# An antibody Fv against a NepR domain protein from Hyphomicrobium

A glutamate near the end of a helix was the most distinctive residue of this site, engaged by both the heavy chain (HC) and the light chain (LC) of the starting antibody Fv. It belonged to the target, an anti-sigma factor NepR domain-containing protein from Hyphomicrobium. All structures and binding effects were computed rather than measured, and may be mistaken.

Target sequence: MSEQMGGSDIAELVQQMEQSEDDPRHCYALVKQRISEYRQMGQDIPDDLARMERSLMVECLQQSQGR

Starting design: VH: QVQLVQSGAEVKKPGASVKVSCKASGYTFILYAMHWVRQAPGQGLEWMGRIVPIVGDTKYAPRLQDRVTMTRDTSTSTVYMELSSLRSEDTAVYYCARLGAGRGSSYWGQGTTVTVSS VL: DVVMTQSPLSLPVTLGQPASISCKSSQSLLDSSGNTYLHWFQQRPGQSPRRLIYKVSNRDSGVPDRFSGSGSGTDFTLKISRVEAEDVGVYYCMQKLQEPLTFGQGTRLEIK

Folding the sequences together gives this model.
Amino acid sequence: MSEQMGGSDIAELVQQMEQSEDDPRHCYALVKQRISEYRQMGQDIPDDLARMERSLMVECLQQSQGR
Amino acid sequence: QVQLVQSGAEVKKPGASVKVSCKASGYTFILYAMHWVRQAPGQGLEWMGRIVPIVGDTKYAPRLQDRVTMTRDTSTSTVYMELSSLRSEDTAVYYCARLGAGRGSSYWGQGTTVTVSS
Amino acid sequence: DVVMTQSPLSLPVTLGQPASISCKSSQSLLDSSGNTYLHWFQQRPGQSPRRLIYKVSNRDSGVPDRFSGSGSGTDFTLKISRVEAEDVGVYYCMQKLQEPLTFGQGTRLEIK
Repeated sequence: MSEQMGGSDIAELVQQMEQSEDDPRHCYALVKQRISEYRQMGQDIPDDLARMERSLMVECLQQSQGR
Repeated sequence: QVQLVQSGAEVKKPGASVKVSCKASGYTFILYAMHWVRQAPGQGLEWMGRIVPIVGDTKYAPRLQDRVTMTRDTSTSTVYMELSSLRSEDTAVYYCARLGAGRGSSYWGQGTTVTVSS
Repeated sequence: DVVMTQSPLSLPVTLGQPASISCKSSQSLLDSSGNTYLHWFQQRPGQSPRRLIYKVSNRDSGVPDRFSGSGSGTDFTLKISRVEAEDVGVYYCMQKLQEPLTFGQGTRLEIK
């Protein structure tokens, strides 16, 4: 259980995304899962993680439109 | 289109430092790590390290970690690699790269030649 | 560190004939999710590296189907079914299971 979400945790998430074939939908799911973990612990969502979620949502919309 | 455009060639003396830039375009800069890889003349590829731009986190190859620094400027979508205390063995082409694991996710800069000579 | 060992280091091939390059890792490249992080790159003379194969056997965008990858665990192979003149260059395997990322020493493919 992580009570601390810092730069190293976000760096780890970026590495997970890098290994996930760079598919925005899968990457978005990874970020959403991490956000859910913060909510389950009653912790505020780090600003950088919220930025990642918004950026990936935009990429997913672009992909679904065939760009 | 994803593009990684690097700064121009450098000639340095031993003991100096060099700072190479890599400007990214065509993708969301903060979401993906940027790697640096170098190649001495006639030699293979050596991973130097990477930076995660959203938080600035870095990891360096152990052989270089005392001499290498990577930074980024998110406002210009640019990463930098600085190598200090240069030796002739640091003469190489330096590449920035995205090294994703999915189809069409590997991108390399054009390379920057750094020559270290007395 | 994960050591990547390629063989042969020099590979002269007759045009139109097959070529095979071996890469061995000092430890398994399989992660707990069932993915194996072994990638192959081509570097033509005077050019930046270009990825050919990702995760053992998946051809990257724009890579001809004469290139194929196989293997598991610690033993991997890149095959070119019919070598063409444009295939001249140096081929590298790379592991991306853990940092530091490490490359094989390279295999120089030449037309004889």

Numbering is sequential along each chain and follows no antibody scheme. Binder residues are marked HC or LC, and unmarked residues belong to the target.

The glutamate, Glu18, formed a salt bridge with LC Lys96, a hydrogen bond with HC His35 and a backbone-to-backbone hydrogen bond with HC Ala101. Next to it lay Gln19 and an acidic loop carrying Glu21 and Asp22. Aliphatic side chains from CDR-H1 and CDR-H2 covered a more hydrophobic helical surface that included Ala11, Val14, Met17 and Met52.

## The surface around Glu18

In round 1, HC A33L gave a better predicted binder and became the running best. The original alanine in CDR-H1 had only grazed Val14 and Glu18, whereas leucine packed against both and against Gln15. The longer side chain probably filled space along the helix that a methyl group had left open.

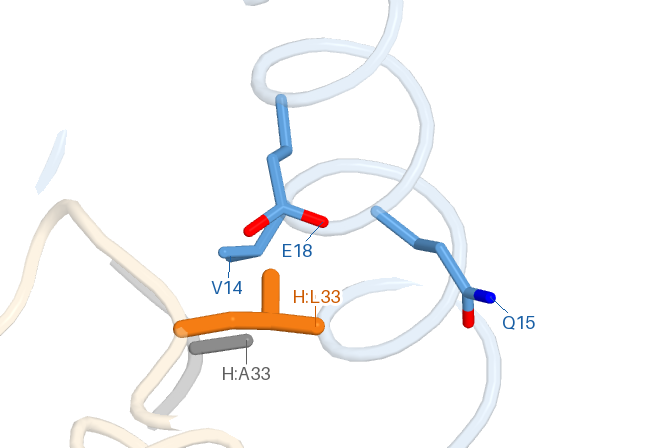
HC A33L beside Val14, Gln15 and Glu18, with the old side chain in gray, the new one in orange and target residues in blue. Dashes in these pictures mark polar contacts in a single prediction; only those that persist from model to model count as bonds in the text.

Round 2 tested HC D57E/G100K/A101S, which performed about as well in silico as the running best and was not kept. In CDR-H2, HC Glu57 rested on Ala11 as the aspartate had. In CDR-H3, where glycine had scarcely reached Glu18, HC Lys100 packed against Glu18 and Asp22, hydrogen-bonded to the Met17 backbone and formed a salt bridge with Asp22. HC Ser101 kept the alanine's contacts and added a hydrogen bond to Gln19. The contacts did not explain why these additions brought no net gain.

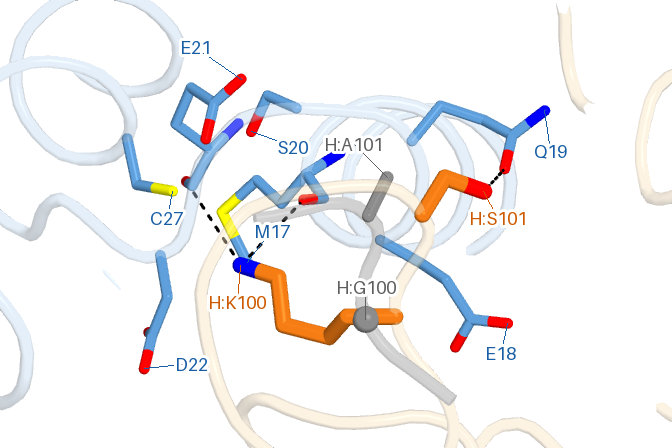
HC G100K/A101S with the target stretch from Met17 to Asp22.

With HC L33F/I54F/G100A, round 3 yielded a far poorer predicted binder, which was discarded. Previously, HC Leu33 had lain against Val14, Gln15 and Glu18, HC Ile54 against Asp48 and Met52, and HC Gly100 at the edge of Glu18. The variant could not be placed reliably on the target, so its contacts were unknown. Every substitution added bulk, making crowding plausible, but none could be blamed individually.

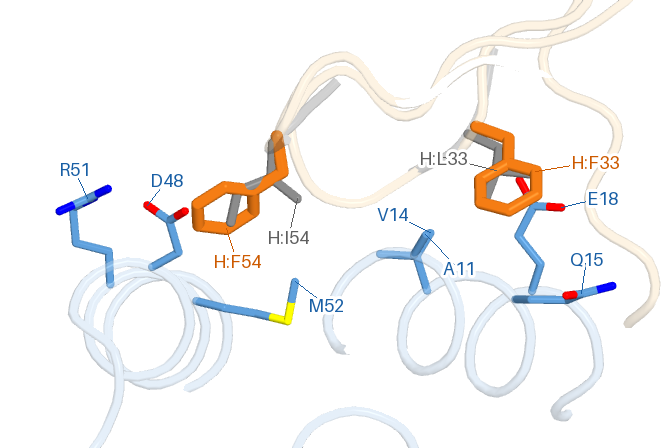
HC L33F/I54F with target residues including Val14, Glu18, Asp48 and Met52.

Round 4 combined HC P53L/A101G/S106G with LC S33N and left predicted binding essentially unchanged, so the running best stood. HC Gly101 lost the alanine's packing against Gln19 but retained the backbone hydrogen bond with Glu18, which needs no side chain. The other substituted positions had no lasting contact with the target before or after.

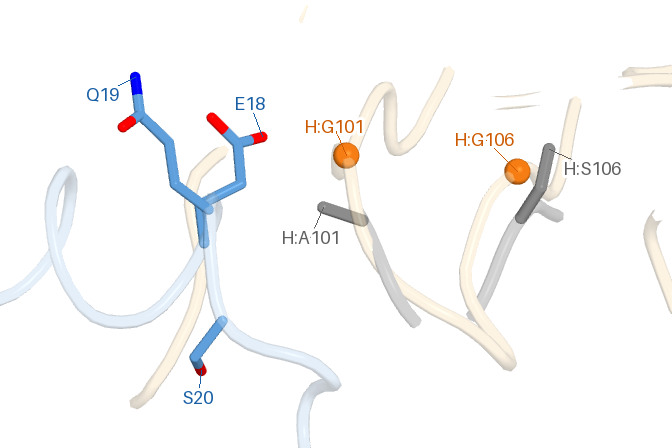
HC A101G/S106G with target Glu18, Gln19 and Ser20.

## CDR-H2 and the helical face

The round 5 variant, HC L33A/I54V/D57N/A101S, underperformed in silico and was dropped. HC Ala33 made a backbone hydrogen bond to Glu18 but gave up the leucine's packing. HC Val54 still met Asp48 and Met52, HC Asn57 still met Ala11, and HC Ser101 preserved the contacts with Glu18 and Gln19. Loss of the leucine was the likeliest cause, given its effect alone in round 1.

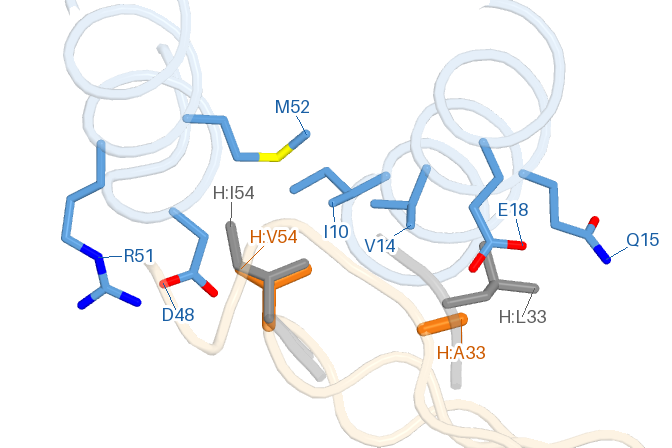
HC L33A/I54V with target residues including Val14, Gln15, Glu18, Asp48 and Met52.

In round 6, HC I54E/A101V with LC K96Y made the design far less likely to bind, by the model, and none was retained. HC Glu54 gained a salt bridge with Arg51, but lost the isoleucine's contact with Met52 and brought a negative charge close to Asp48. HC Val101 still touched Gln19 but lacked the backbone bond with Glu18. In CDR-L3, LC Tyr96 packed against Glu18 and hydrogen-bonded to it, without the lysine's salt bridge or its bonds to Gln19.

Contacts also disappeared between HC Val55 and Ala11, LC Tyr37 and Gln19, and LC Glu99 and Gln15. Charge repulsion and a disrupted network around Glu18 could both have contributed, and this round did not separate them.

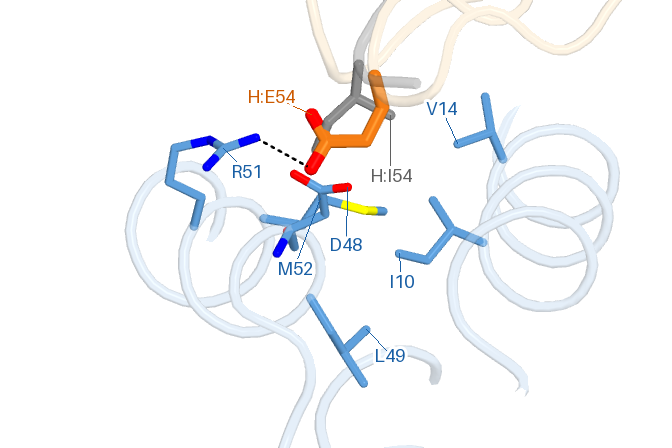
HC I54E with target residues including Asp48, Arg51 and Met52.

HC D57L, tested alone in round 7, was on a par with the running best in silico and was not adopted. Leucine kept the aspartate's contact with Ala11 and also reached Gly7, while HC Val55 lost its own contact with Ala11. The position appeared not to require a charge.

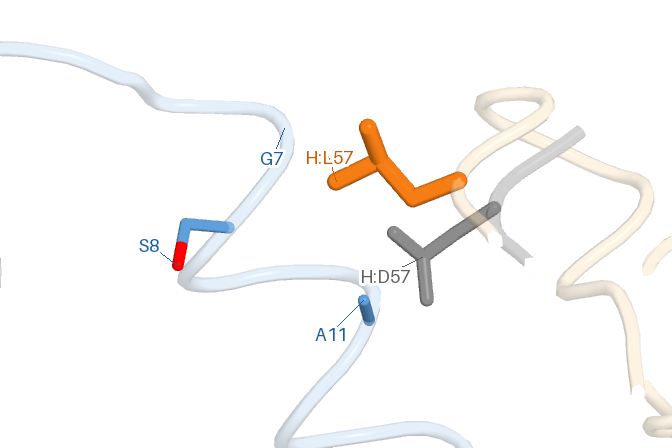
HC D57L with target Gly7, Ser8 and Ala11.

## CDR-H3 and the acidic loop

Round 8 introduced HC P53V/G100K/A101S/G104N, which outperformed the running best in silico and replaced it. Unlike the glycine, HC Lys100 reached the Met17 backbone with a hydrogen bond and packed against Glu18 and Asp22. HC Ser101 again added a hydrogen bond to Gln19. Elsewhere, HC Tyr32 gained packing and a hydrogen bond with Asp22, and HC Arg103 gained a backbone hydrogen bond to Glu21, although LC Glu99 lost its bond to Gln15.

Lysine is a chemically sensible partner for an acidic loop, but HC G100K/A101S had brought no gain alongside HC D57E in round 2. HC positions 53 and 104 made no persistent target contact before or after substitution, and may have acted through loop shape. The improvement could be credited only to the set.

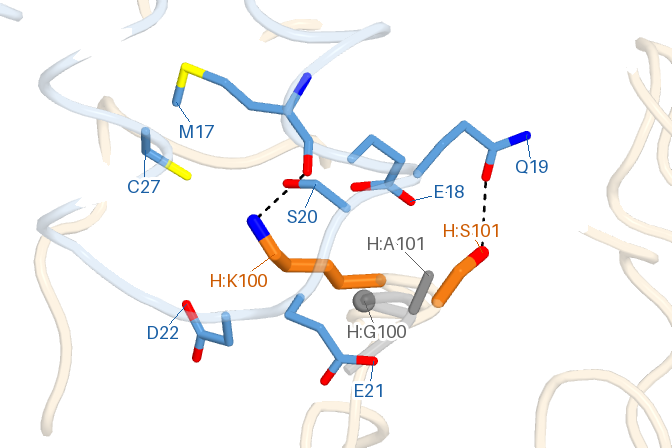
HC G100K/A101S with target residues including Met17, Glu18, Gln19, Glu21 and Asp22.

## Along the helix from Ala11 to Gln19

In round 9, HC D57E alone made no appreciable difference to predicted binding, and the running best was unchanged. The longer acidic side chain lay against Ala11 just as aspartate had, while a hydrogen bond between HC Arg50 and Gln15 was lost.

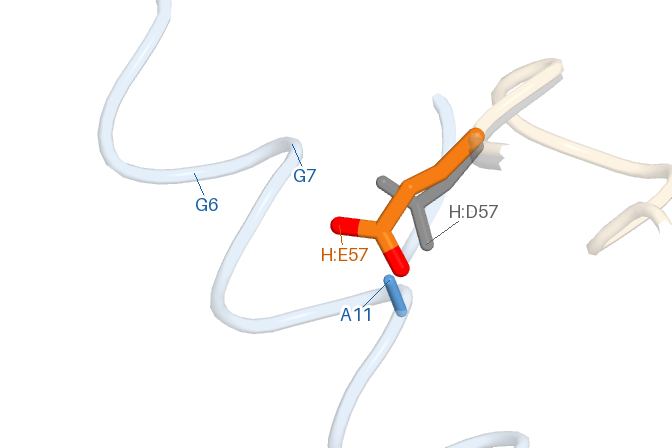
HC D57E with target Gly6, Gly7 and Ala11.

LC L97I, in round 10, left the design about equally likely to bind, by the model, and was not carried forward. This CDR-L3 leucine had only brushed Gln19, and isoleucine made no stable contact, consistent with a peripheral position.

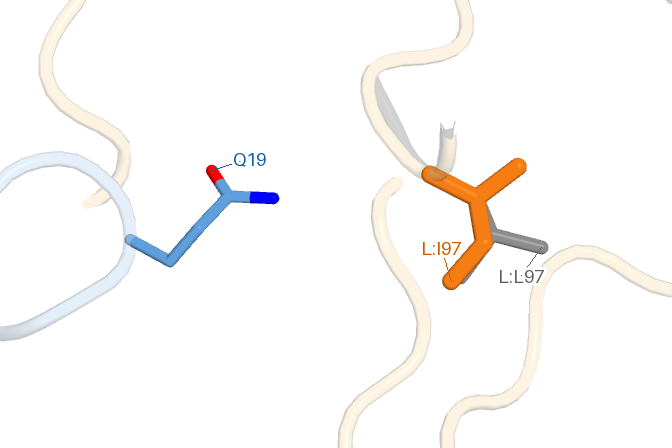
LC L97I with target Gln19.

Round 11 tested HC L33Y, which underperformed by a wide margin in silico and was rejected. Tyrosine packed against Val14, Gln15 and Glu18, as leucine had, but the surrounding contacts shifted. HC Tyr32 lost its hold on Asp22 and HC Arg50 its bond to Gln15, while HC Lys100 gained hydrogen bonds to the Ser20 and Glu21 backbones. The ring was probably too large for a space that suited leucine, and so disturbed its neighbours.

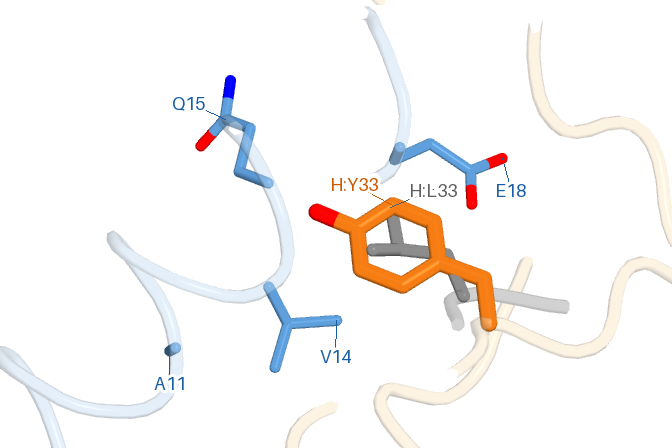
HC L33Y with target Ala11, Val14, Gln15 and Glu18.

In round 12, HC I54V/D57E with LC L30V produced a better predicted binder, which became the running best. HC Val54 kept the isoleucine's contacts with Asp48 and Met52, and HC Glu57 stayed on Ala11. LC position 30 had no regular target contact with either side chain, and HC Leu31 lost its packing against Ser55. These contacts did not account for the gain. HC D57E had been neutral alone and HC I54V had appeared in the poorer round 5 variant, so no single cause could be assigned.

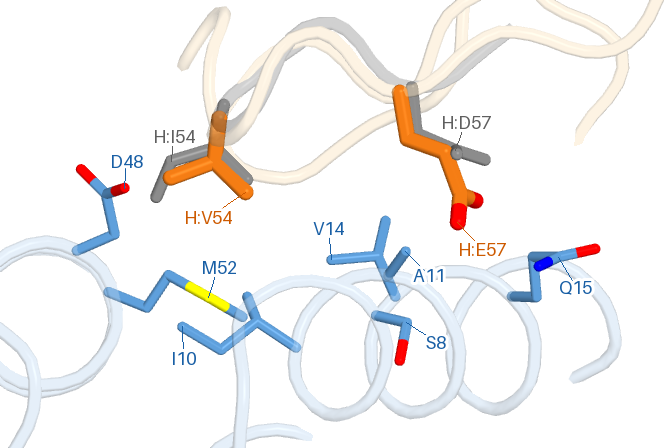
HC I54V/D57E with target residues including Ala11, Val14, Asp48 and Met52.

HC I30D/L33T/V55Y followed in round 13 and was far less likely to bind, by the model, leaving the running best in place. Before substitution, HC Ile30 had packed against Arg51 and Met52, HC Leu33 against Gln15 and Glu18, and HC Val55 against Ile10, Ala11 and Asp48. No dependable bound arrangement emerged for the variant. Exchanging these aliphatic groups for charged, polar and aromatic ones may have spoiled the fit, although their separate effects were unresolved.

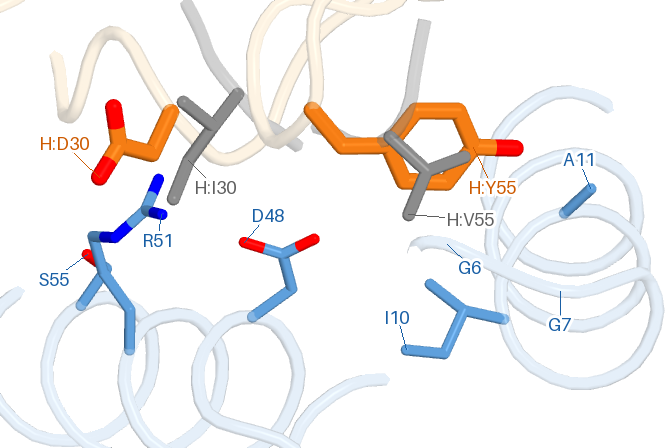
HC I30D/V55Y with target residues including Ile10, Ala11, Asp48 and Arg51.

## Polar contacts at Glu21 and Gln15

Round 14 examined HC G102Y, a poorer predicted binder that was set aside. Glycine at this CDR-H3 position had only skimmed Ser20 and Glu21, while tyrosine packed against both and against Asp22. However, HC Arg103 lost its backbone bond to Glu21, and LC Lys96 lost a hydrogen bond to Gln19. The small size or flexibility of glycine may have allowed polar contacts that were worth more than the added packing.

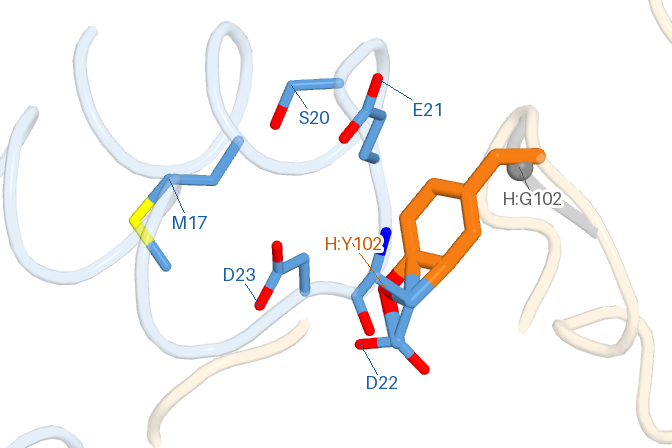
HC G102Y with target residues including Ser20, Glu21 and Asp22.

In round 15, HC R50S roughly matched the running best in silico and was not kept. Serine at this CDR-H2 position lost the arginine's hydrogen bond to Gln15, while HC Gly102 gained a backbone-to-backbone bond with Ser20. Either the Gln15 bond mattered little or the new bond compensated for it.

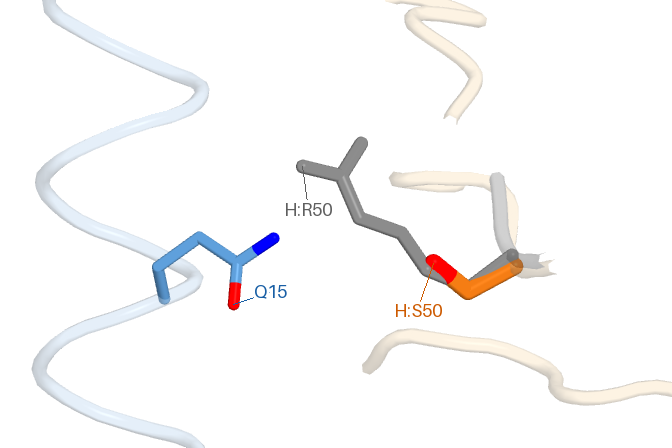
HC R50S with target Gln15.

## The interface as a whole

The best design overall came from round 12 and was a far better predicted binder than the start, with a confidently modelled interface. It carried HC A33L/P53V/I54V/D57E/G100K/A101S/G104N and LC L30V.

Final design: VH: QVQLVQSGAEVKKPGASVKVSCKASGYTFILYLMHWVRQAPGQGLEWMGRIVVVVGETKYAPRLQDRVTMTRDTSTSTVYMELSSLRSEDTAVYYCARLKSGRNSSYWGQGTTVTVSS VL: DVVMTQSPLSLPVTLGQPASISCKSSQSLVDSSGNTYLHWFQQRPGQSPRRLIYKVSNRDSGVPDRFSGSGSGTDFTLKISRVEAEDVGVYYCMQKLQEPLTFGQGTRLEIK

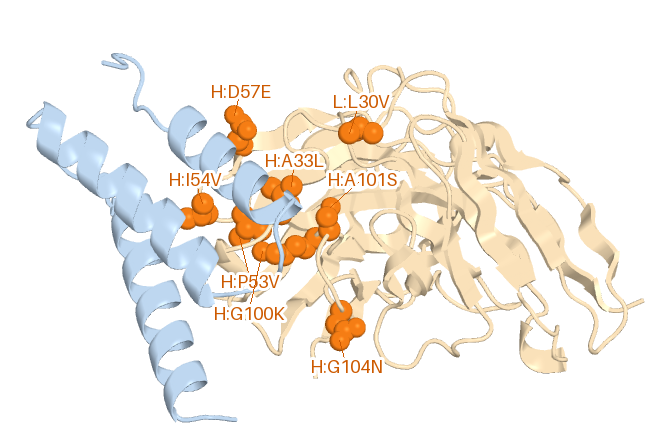
The whole final complex, with the target in pale blue, the binder in pale orange and side chains that differ from the start as orange spheres.

On the helical face, the predictions favored medium-sized aliphatic side chains. The clearest case was HC position 33, where leucine beat both alanine and tyrosine in single substitutions. HC Ile30, Leu31, Val52, Val54 and Val55 covered the adjoining surface, although their individual contributions were not isolated, and HC Thr28 hydrogen-bonded to Glu59.

From Glu18 to Asp22, the favored design supplied positive charges and hydrogen-bond partners. LC Lys96 and HC His35 held Glu18, while HC Ser101 bonded to its backbone and joined LC Tyr37 against Gln19. LC Lys55 paired with Glu21, and HC Tyr32, Arg98 and Lys100 surrounded Asp22. HC positions 50 and 57 and LC position 97 tolerated the single substitutions tried.

The predictions disfavored tyrosine at HC positions 33 and 102. Less certainly, because the evidence came from combined substitutions, they argued against aromatic rings at HC positions 54 and 55, acids at HC positions 30 and 54, and removal of LC Lys96. Overall, they favored aliphatic packing against the helices that left the polar network around Glu18 and the acidic loop intact.